# Side-chain replacements in a minibinder against an OsmC family protein

The target was an OsmC family protein from the Terrabacteria group.

Target sequence: MTFEQTAHPFDEAALHETEKTNPNPGDTRLWVERTGVRRYTGRSSRGAQVQVGSVSDEGAFTPGELLKIALAACSGLASDQPLSRRLGETYDAKFYVSGAPDRENEVYPVLDEVLELDLSELDANAQERLMLVVERAIDRTCTVGRTLKAGTQVRLVIEGES

Starting binder sequence: SARRRLFERFQDALAELQRRSPSIESLAELAEVAEELARRALRRAGVEVTDGYVGMVVDALLEAVAEPLTDPAKQREVFRDHVRLN

Modelled complex:
Amino acid sequence: MTFEQTAHPFDEAALHETEKTNPNPGDTRLWVERTGVRRYTGRSSRGAQVQVGSVSDEGAFTPGELLKIALAACSGLASDQPLSRRLGETYDAKFYVSGAPDRENEVYPVLDEVLELDLSELDANAQERLMLVVERAIDRTCTVGRTLKAGTQVRLVIEGES
Amino acid sequence: SARRRLFERFQDALAELQRRSPSIESLAELAEVAEELARRALRRAGVEVTDGYVGMVVDALLEAVAEPLTDPAKQREVFRDHVRLN
């Protein structure tokens, strides 16, 4: 069997059945377009873009890196209001995220996050109480983290023109 | 409205938590007291007492007591950000 790459563009304007029955919030469309050998560009109907490739591709994230970035950013957004109210709108924060793959099973069995904050103006009691507030906010409202903990069902439909 | 009644009961709960806070030695006890007061606030406001709503009110109480907040406008902001009724 000879493999040939089709030259026909798919009609991106038409919604697939899965997009109608399981839609993204706010009528956002999301897709990943192959833009080179082992290179993809993620896009949204709102004009957002991200470059996807391997660790050797400058300016691109790997899919695993994007998973980790999504988790960390979601934690940041979930904690932003309580942190900004307590520390001020200009507070600095960094979420570091890591996780080694299990190569036999092709999963990340553990993802770790570390939130770095300057809490030096708070006494020990105030620091502990703020950390509890932040942990609870992330635990309750970080959709990405909650999705990973739940083990979400993933379904695939392959469509081709005949 | 249920939101207004609950905010008023939240303020009552916050005042009680602030009074008890100096005698509370651990974060675990603080969270337990906040949960007790959150359940009471929901009952007194006539709002259904669900684990979800309790968690929301606890989060608001814990943030408000952590600073602590005495300004009603700031208390309302924290309450609105954490507590979402159907």

All structures and binding outcomes described here were computed, and none was tested by experiment.

## 1. Positions 58 and 59

Carrying V to E at position 58 and D to A at position 59, the binder formed a predicted interaction far weaker than that of its parent, the starting design. Both original residues, in helix 3, had rested against target R136, and D59 had formed salt bridges with target R136 and R140. The mutant could not be placed reliably. Loss of the aspartate's charge was a plausible cause, although the new glutamate may have contributed.

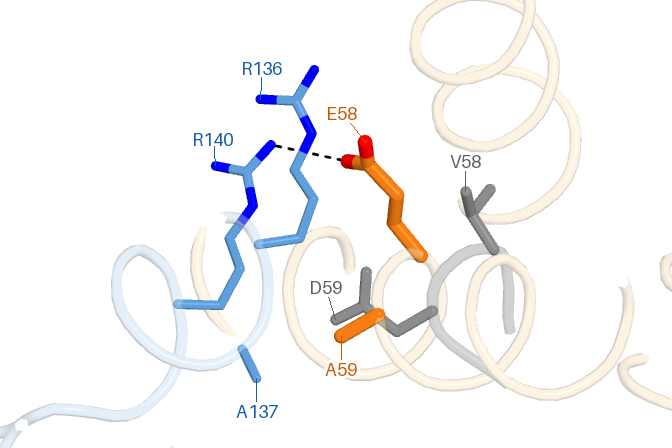
V to E at position 58 and D to A at position 59, with old side chains gray, new ones orange, and target R136, A137 and R140 blue. These views use one predicted model apiece and draw its polar contacts as dashes; the text goes by what most predictions agree on, which may be fewer bonds.

## 2. Positions 65 and 78

For the mutant with V to L at position 65 and V to F at position 78, predicted affinity fell far below the parent's. Binder V65 had grazed target R129, while binder V78, in helix 4, had lain against target R85. No dependable binding mode emerged. Both replacements added hydrophobic bulk, so crowding at either site may have been responsible.

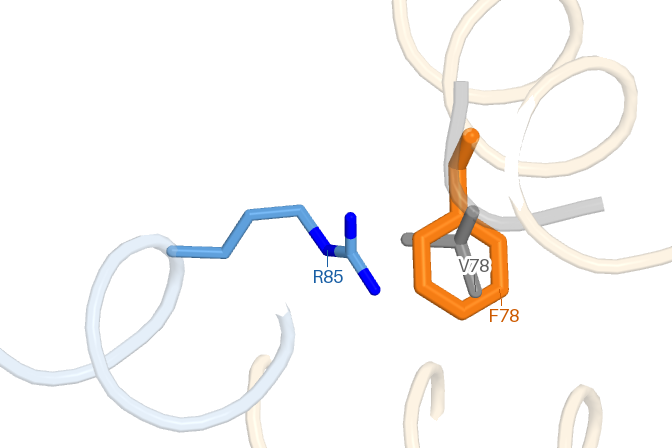
V to F at position 78 beside target R85, with the mutant superimposed on the parent's pose.

## 3. Positions 30, 63 and 67

With L to M at position 30, E to D at position 63 and E to M at position 67, modelled affinity dropped steeply. Binder L30 had leaned on target R129, and binder E67 on target R86. Binder E63 had touched target P82 and V133 while pairing with target R85. The mutant's position was uncertain, and the loss could not be assigned to any one replacement.

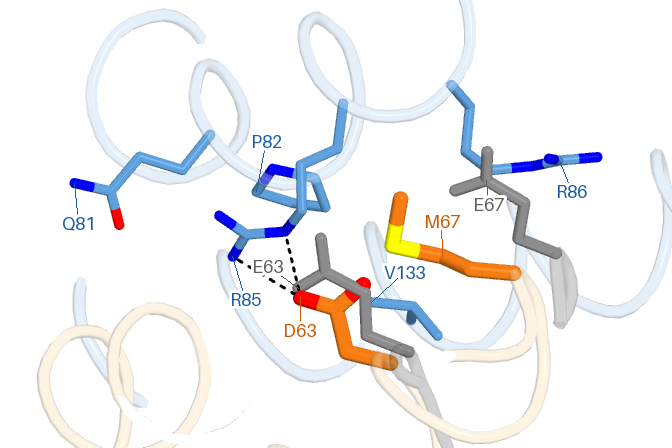
E to D at position 63 and E to M at position 67, near target P82, R85, R86 and V133.

## 4. Positions 58 and 67

Carrying V to A at position 58 and E to Q at position 67, the binder was predicted to engage the target more strongly than the parent did. The alanine only brushed target R136, where valine had packed, and the glutamine kept the contact with target R86. Elsewhere, binder E35 gained a salt bridge to target R136, and binder G52 lost its backbone hydrogen bond to target R140. The smaller residue at 58 may have let target R136 reach its new partner, but neither replacement was tested alone. This mutant became the parent.

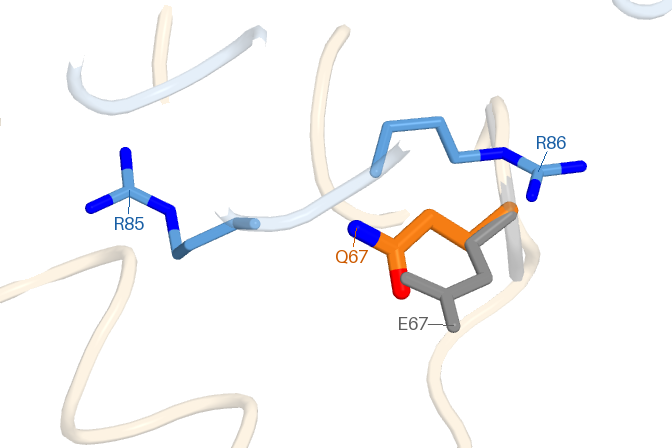
E to Q at position 67, with target R85 and R86.

## 5. Positions 30 and 63

For the mutant with L to I at position 30 and E to I at position 63, computed affinity fell sharply relative to the parent, and no convincing complex was obtained. Isoleucine could not supply the charge with which binder E63 had paired with target R85, a possible reason for the loss. At position 30, branching closer to the backbone may also have disturbed helix 2 or its fit against target R129.

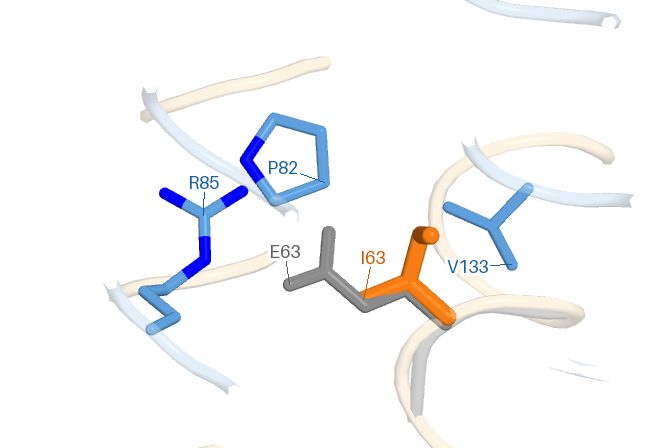
E to I at position 63, overlaid on the parent's pose near target P82, R85 and V133.

## 6. Positions 52, 63 and 66

With G to E at position 52, E to D at position 63 and A to I at position 66, predicted affinity climbed. In the binder's loop, A66 had touched only target R129, whereas I66 also reached target R86, A126, L130 and V133, apparently filling a largely nonpolar patch. Binder D63 left target P82, kept its contacts with target R85 and V133, and added a salt bridge and a backbone hydrogen bond to target R86.

Binder V65 gained a backbone hydrogen bond to target R129, while binder Q67 drew away from target R86. Position 52 made no lasting contact before or after. The gain therefore probably arose at 63, 66 or both, and all three replacements were carried forward.

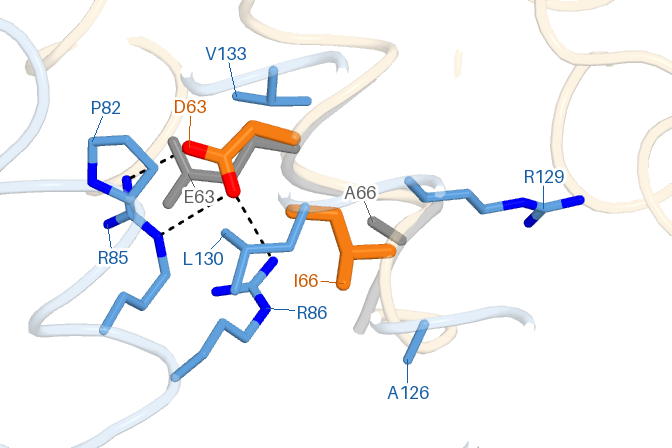
E to D at position 63 and A to I at position 66, among target R85, R86, A126, R129, L130 and V133.

## 7. Positions 30 and 59

Carrying L to A at position 30 and D to E at position 59, the binder formed a much weaker modelled interaction than the parent, with no well-defined orientation. Alanine removed most of the side chain that had met target R129. Glutamate preserved the charge at 59, but its extra length may have misaligned the salt bridges to target R136 and R140.

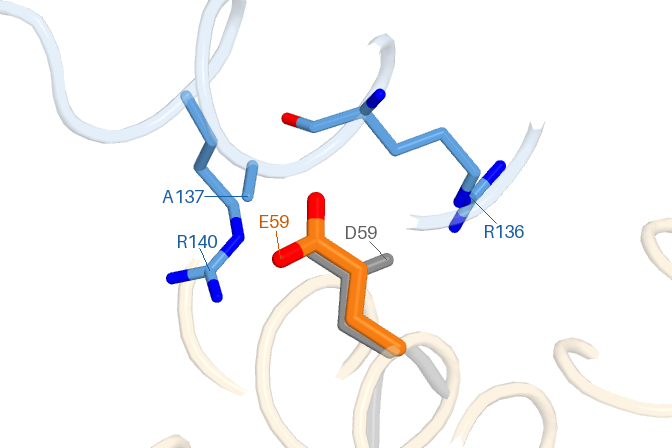
D to E at position 59, superimposed on the parent's pose beside target R136, A137 and R140.

## 8. Positions 35 and 56

For the mutant with E to W at position 35 and M to Y at position 56, expected affinity fell far below the parent's. Binder E35 had paired with target R136, and binder M56 had rested on target R140. Aromatic rings can stack against arginine, yet no reliable complex was found, suggesting that they did not make up for the lost ion pair.

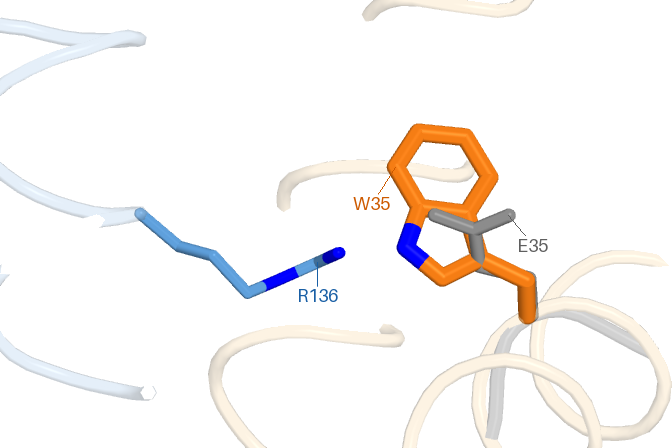
E to W at position 35, overlaid on the parent's pose next to target R136.

## 9. Positions 66 and 69

With I to V at position 66 and L to M at position 69, computed affinity climbed above the parent's. The valine retained target R86, A126, R129 and L130 but no longer reached target V133. The methionine lightly touched target R85 and R86, where leucine had made no persistent contact. These small differences did not clearly explain the gain. The mutant became the new parent.

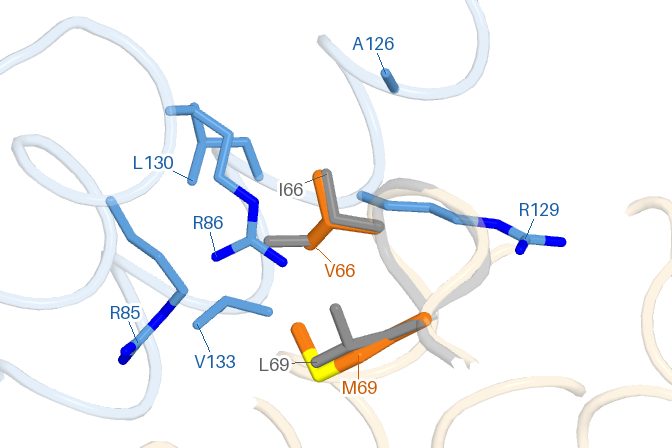
I to V at position 66 and L to M at position 69, with target R85, R86, A126, R129, L130 and V133.

## 10. Positions 21 and 81

Carrying S to D at position 21 and D to S at position 81, the binder was predicted to hold the target far more weakly than the parent did. Binder S21 had only skimmed target R129, but binder D81 had hydrogen-bonded to target Q81 and formed a salt bridge with target R85. Removal of that carboxylate seemed the likelier cause, although the mutant's own contacts could not be established.

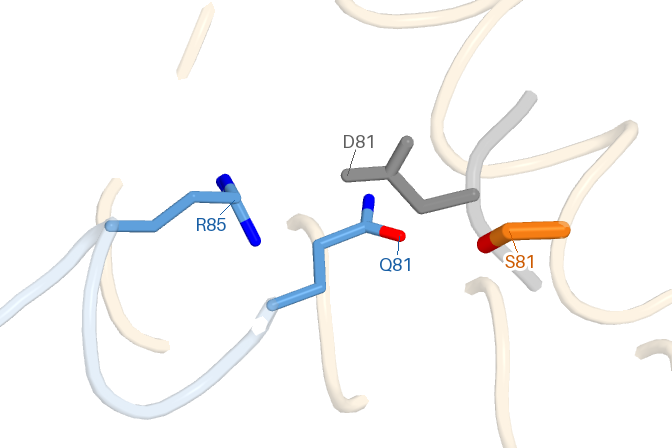
D to S at binder position 81, facing target Q81 and R85.

## 11. Positions 35 and 81

For the mutant with E to R at position 35 and D to E at position 81, predicted affinity fell steeply, and the binding geometry was unresolved. Arginine put a positive charge where glutamate had paired with target R136, probably turning attraction into repulsion. The longer acid at 81 may also have fitted less well against target Q81 and R85.

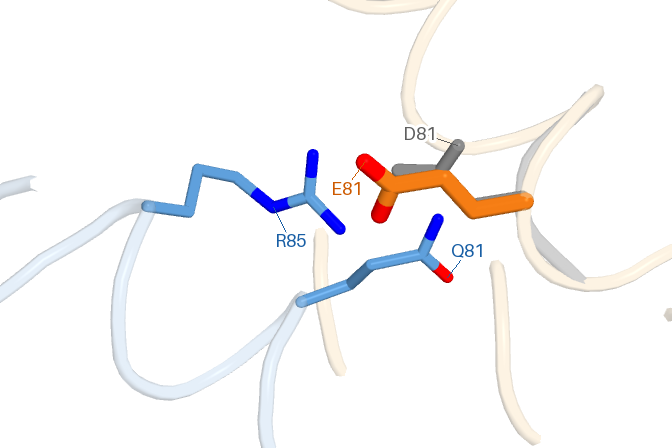
D to E at binder position 81, superimposed on the parent's pose near target Q81 and R85.

## 12. Positions 56, 67 and 69

With M to P at position 56, Q to E at position 67 and M to R at position 69, modelled affinity slid far below the parent's. Binder P56 packed against target R140 and binder E67 against target R86, firming up previously faint contacts. Position 67 no longer grazed target L122 and A126, and binder R69 found no steady partner. The contacts did not account for so large a loss. Proline may have strained helix 3, or the added positive charge may have suited this arginine-rich surface poorly.

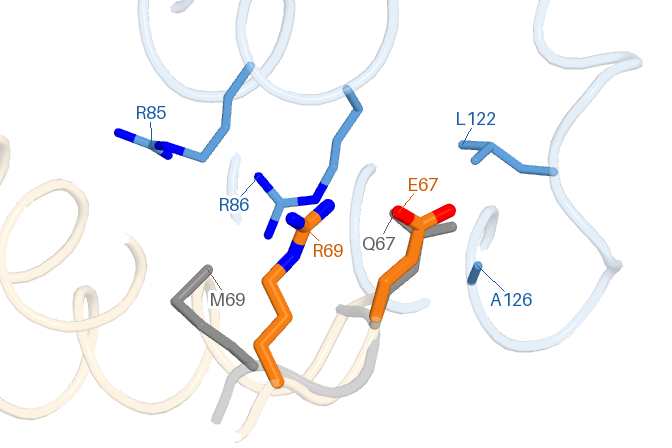
Q to E at position 67 and M to R at position 69, with target R85, R86, L122 and A126.

## 13. Positions 35 and 52

Carrying E to F at position 35 and E to Y at position 52, the binder formed a far weaker predicted interaction than the parent and could not be positioned with confidence. Binder E35 had formed a salt bridge with target R136, whereas binder E52 had merely brushed target R140. As with tryptophan and arginine at 35, the missing ion pair was a reasonable suspect, though each came with another replacement.

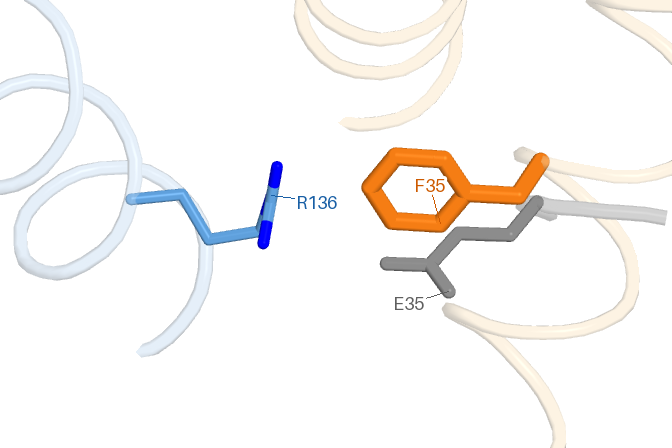
E to F at position 35, beside target R136.

## 14. Positions 27 and 69

For the mutant with L to P at position 27 and M to K at position 69, expected affinity stayed about level. The proline kept contact with target E128 and L132 but lost target R129, and the lysine gave up methionine's light touch on target R85 and R86.

Binder S21 and I24 gained backbone hydrogen bonds to target R129 as binder V65 lost its own. Binder A31 settled against target L132, while binder D63 lost its bonds to target R86. Gains and losses apparently balanced, and the parent was retained.

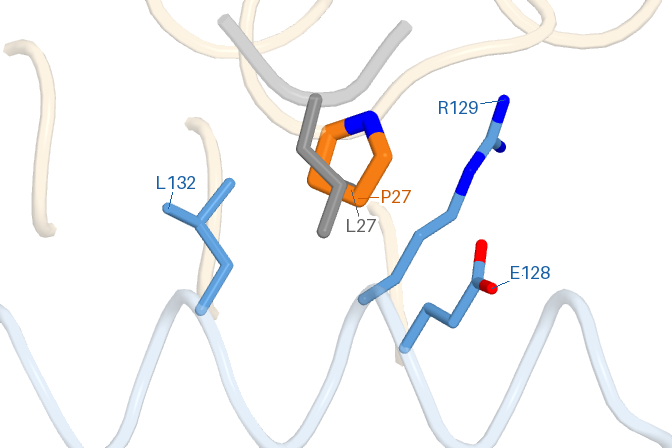
L to P at position 27, against target E128, R129 and L132.

## 15. Positions 55, 65 and 66

With G to A at position 55, V to A at position 65 and V to D at position 66, computed affinity dropped far below the parent's. Binder positions 55 and 65 lost their backbone hydrogen bonds to target R140 and R129, respectively. Binder D66 formed a salt bridge with target R86 but abandoned target A126, R129 and L130. New contacts from binder S21, Q67 and H82 to target R129, R86 and R140, respectively, did not compensate. An added ion pair seemed a poor exchange for nonpolar packing and backbone bonding, and the parent was kept.

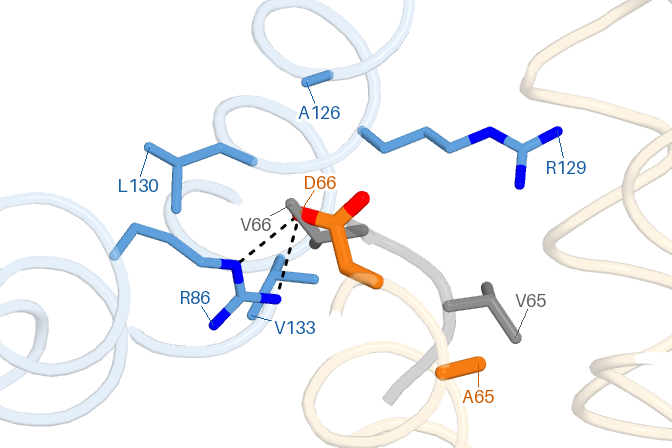
V to D at position 66 and V to A at position 65, near target R86, A126, R129, L130 and V133.

## The best design and the target's preferences

Mutant 9 was the best design, with a confidently modelled interface and far stronger predicted binding than the start. It differed from the starting binder in carrying E52, A58, D63, V66, Q67 and M69.

Final binder sequence: SARRRLFERFQDALAELQRRSPSIESLAELAEVAEELARRALRRAGVEVTDEYVGMVADALLDAVVQPMTDPAKQREVFRDHVRLN

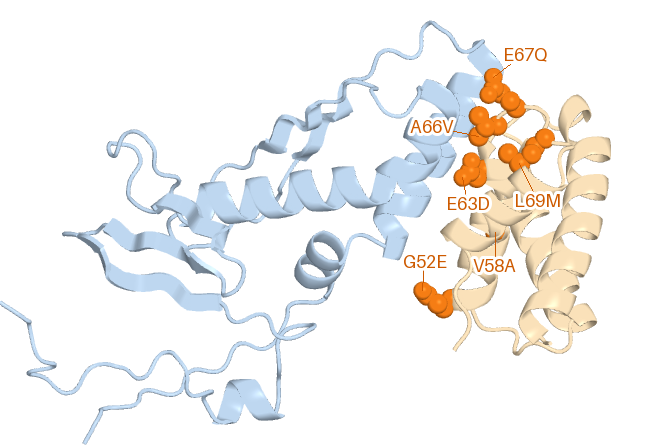
The whole final complex, with the target pale blue, the binder pale orange and side chains that differ from the start shown as orange spheres.

The predictions favored well-placed acids facing the target's arginines. Binder E35 paired with target R136, D59 with target R136 and R140, D63 with target R85 and R86, and E77 and D81 with target R85. Context appeared to matter, since D63 occurred in both a much weaker and an improved predicted complex.

They also favored aliphatic side chains against the target's nonpolar residues and arginine stems. Binder L27 and L30 lay on target R129, L27 and L62 on target L132, and V78 on target R85. Valine or isoleucine at binder position 66 covered the patch around target A126 and L130, while binder G55 and V65 supplied backbone hydrogen bonds.

Because replacements were always made in combination, the cautions remained inferences. The predictions argued against removing the binder's acids at 35, 59, 63 or 81, lengthening those at 59 or 81, replacing L30, enlarging V65 and V78 together, putting proline in helix 3, or placing an acid at position 66.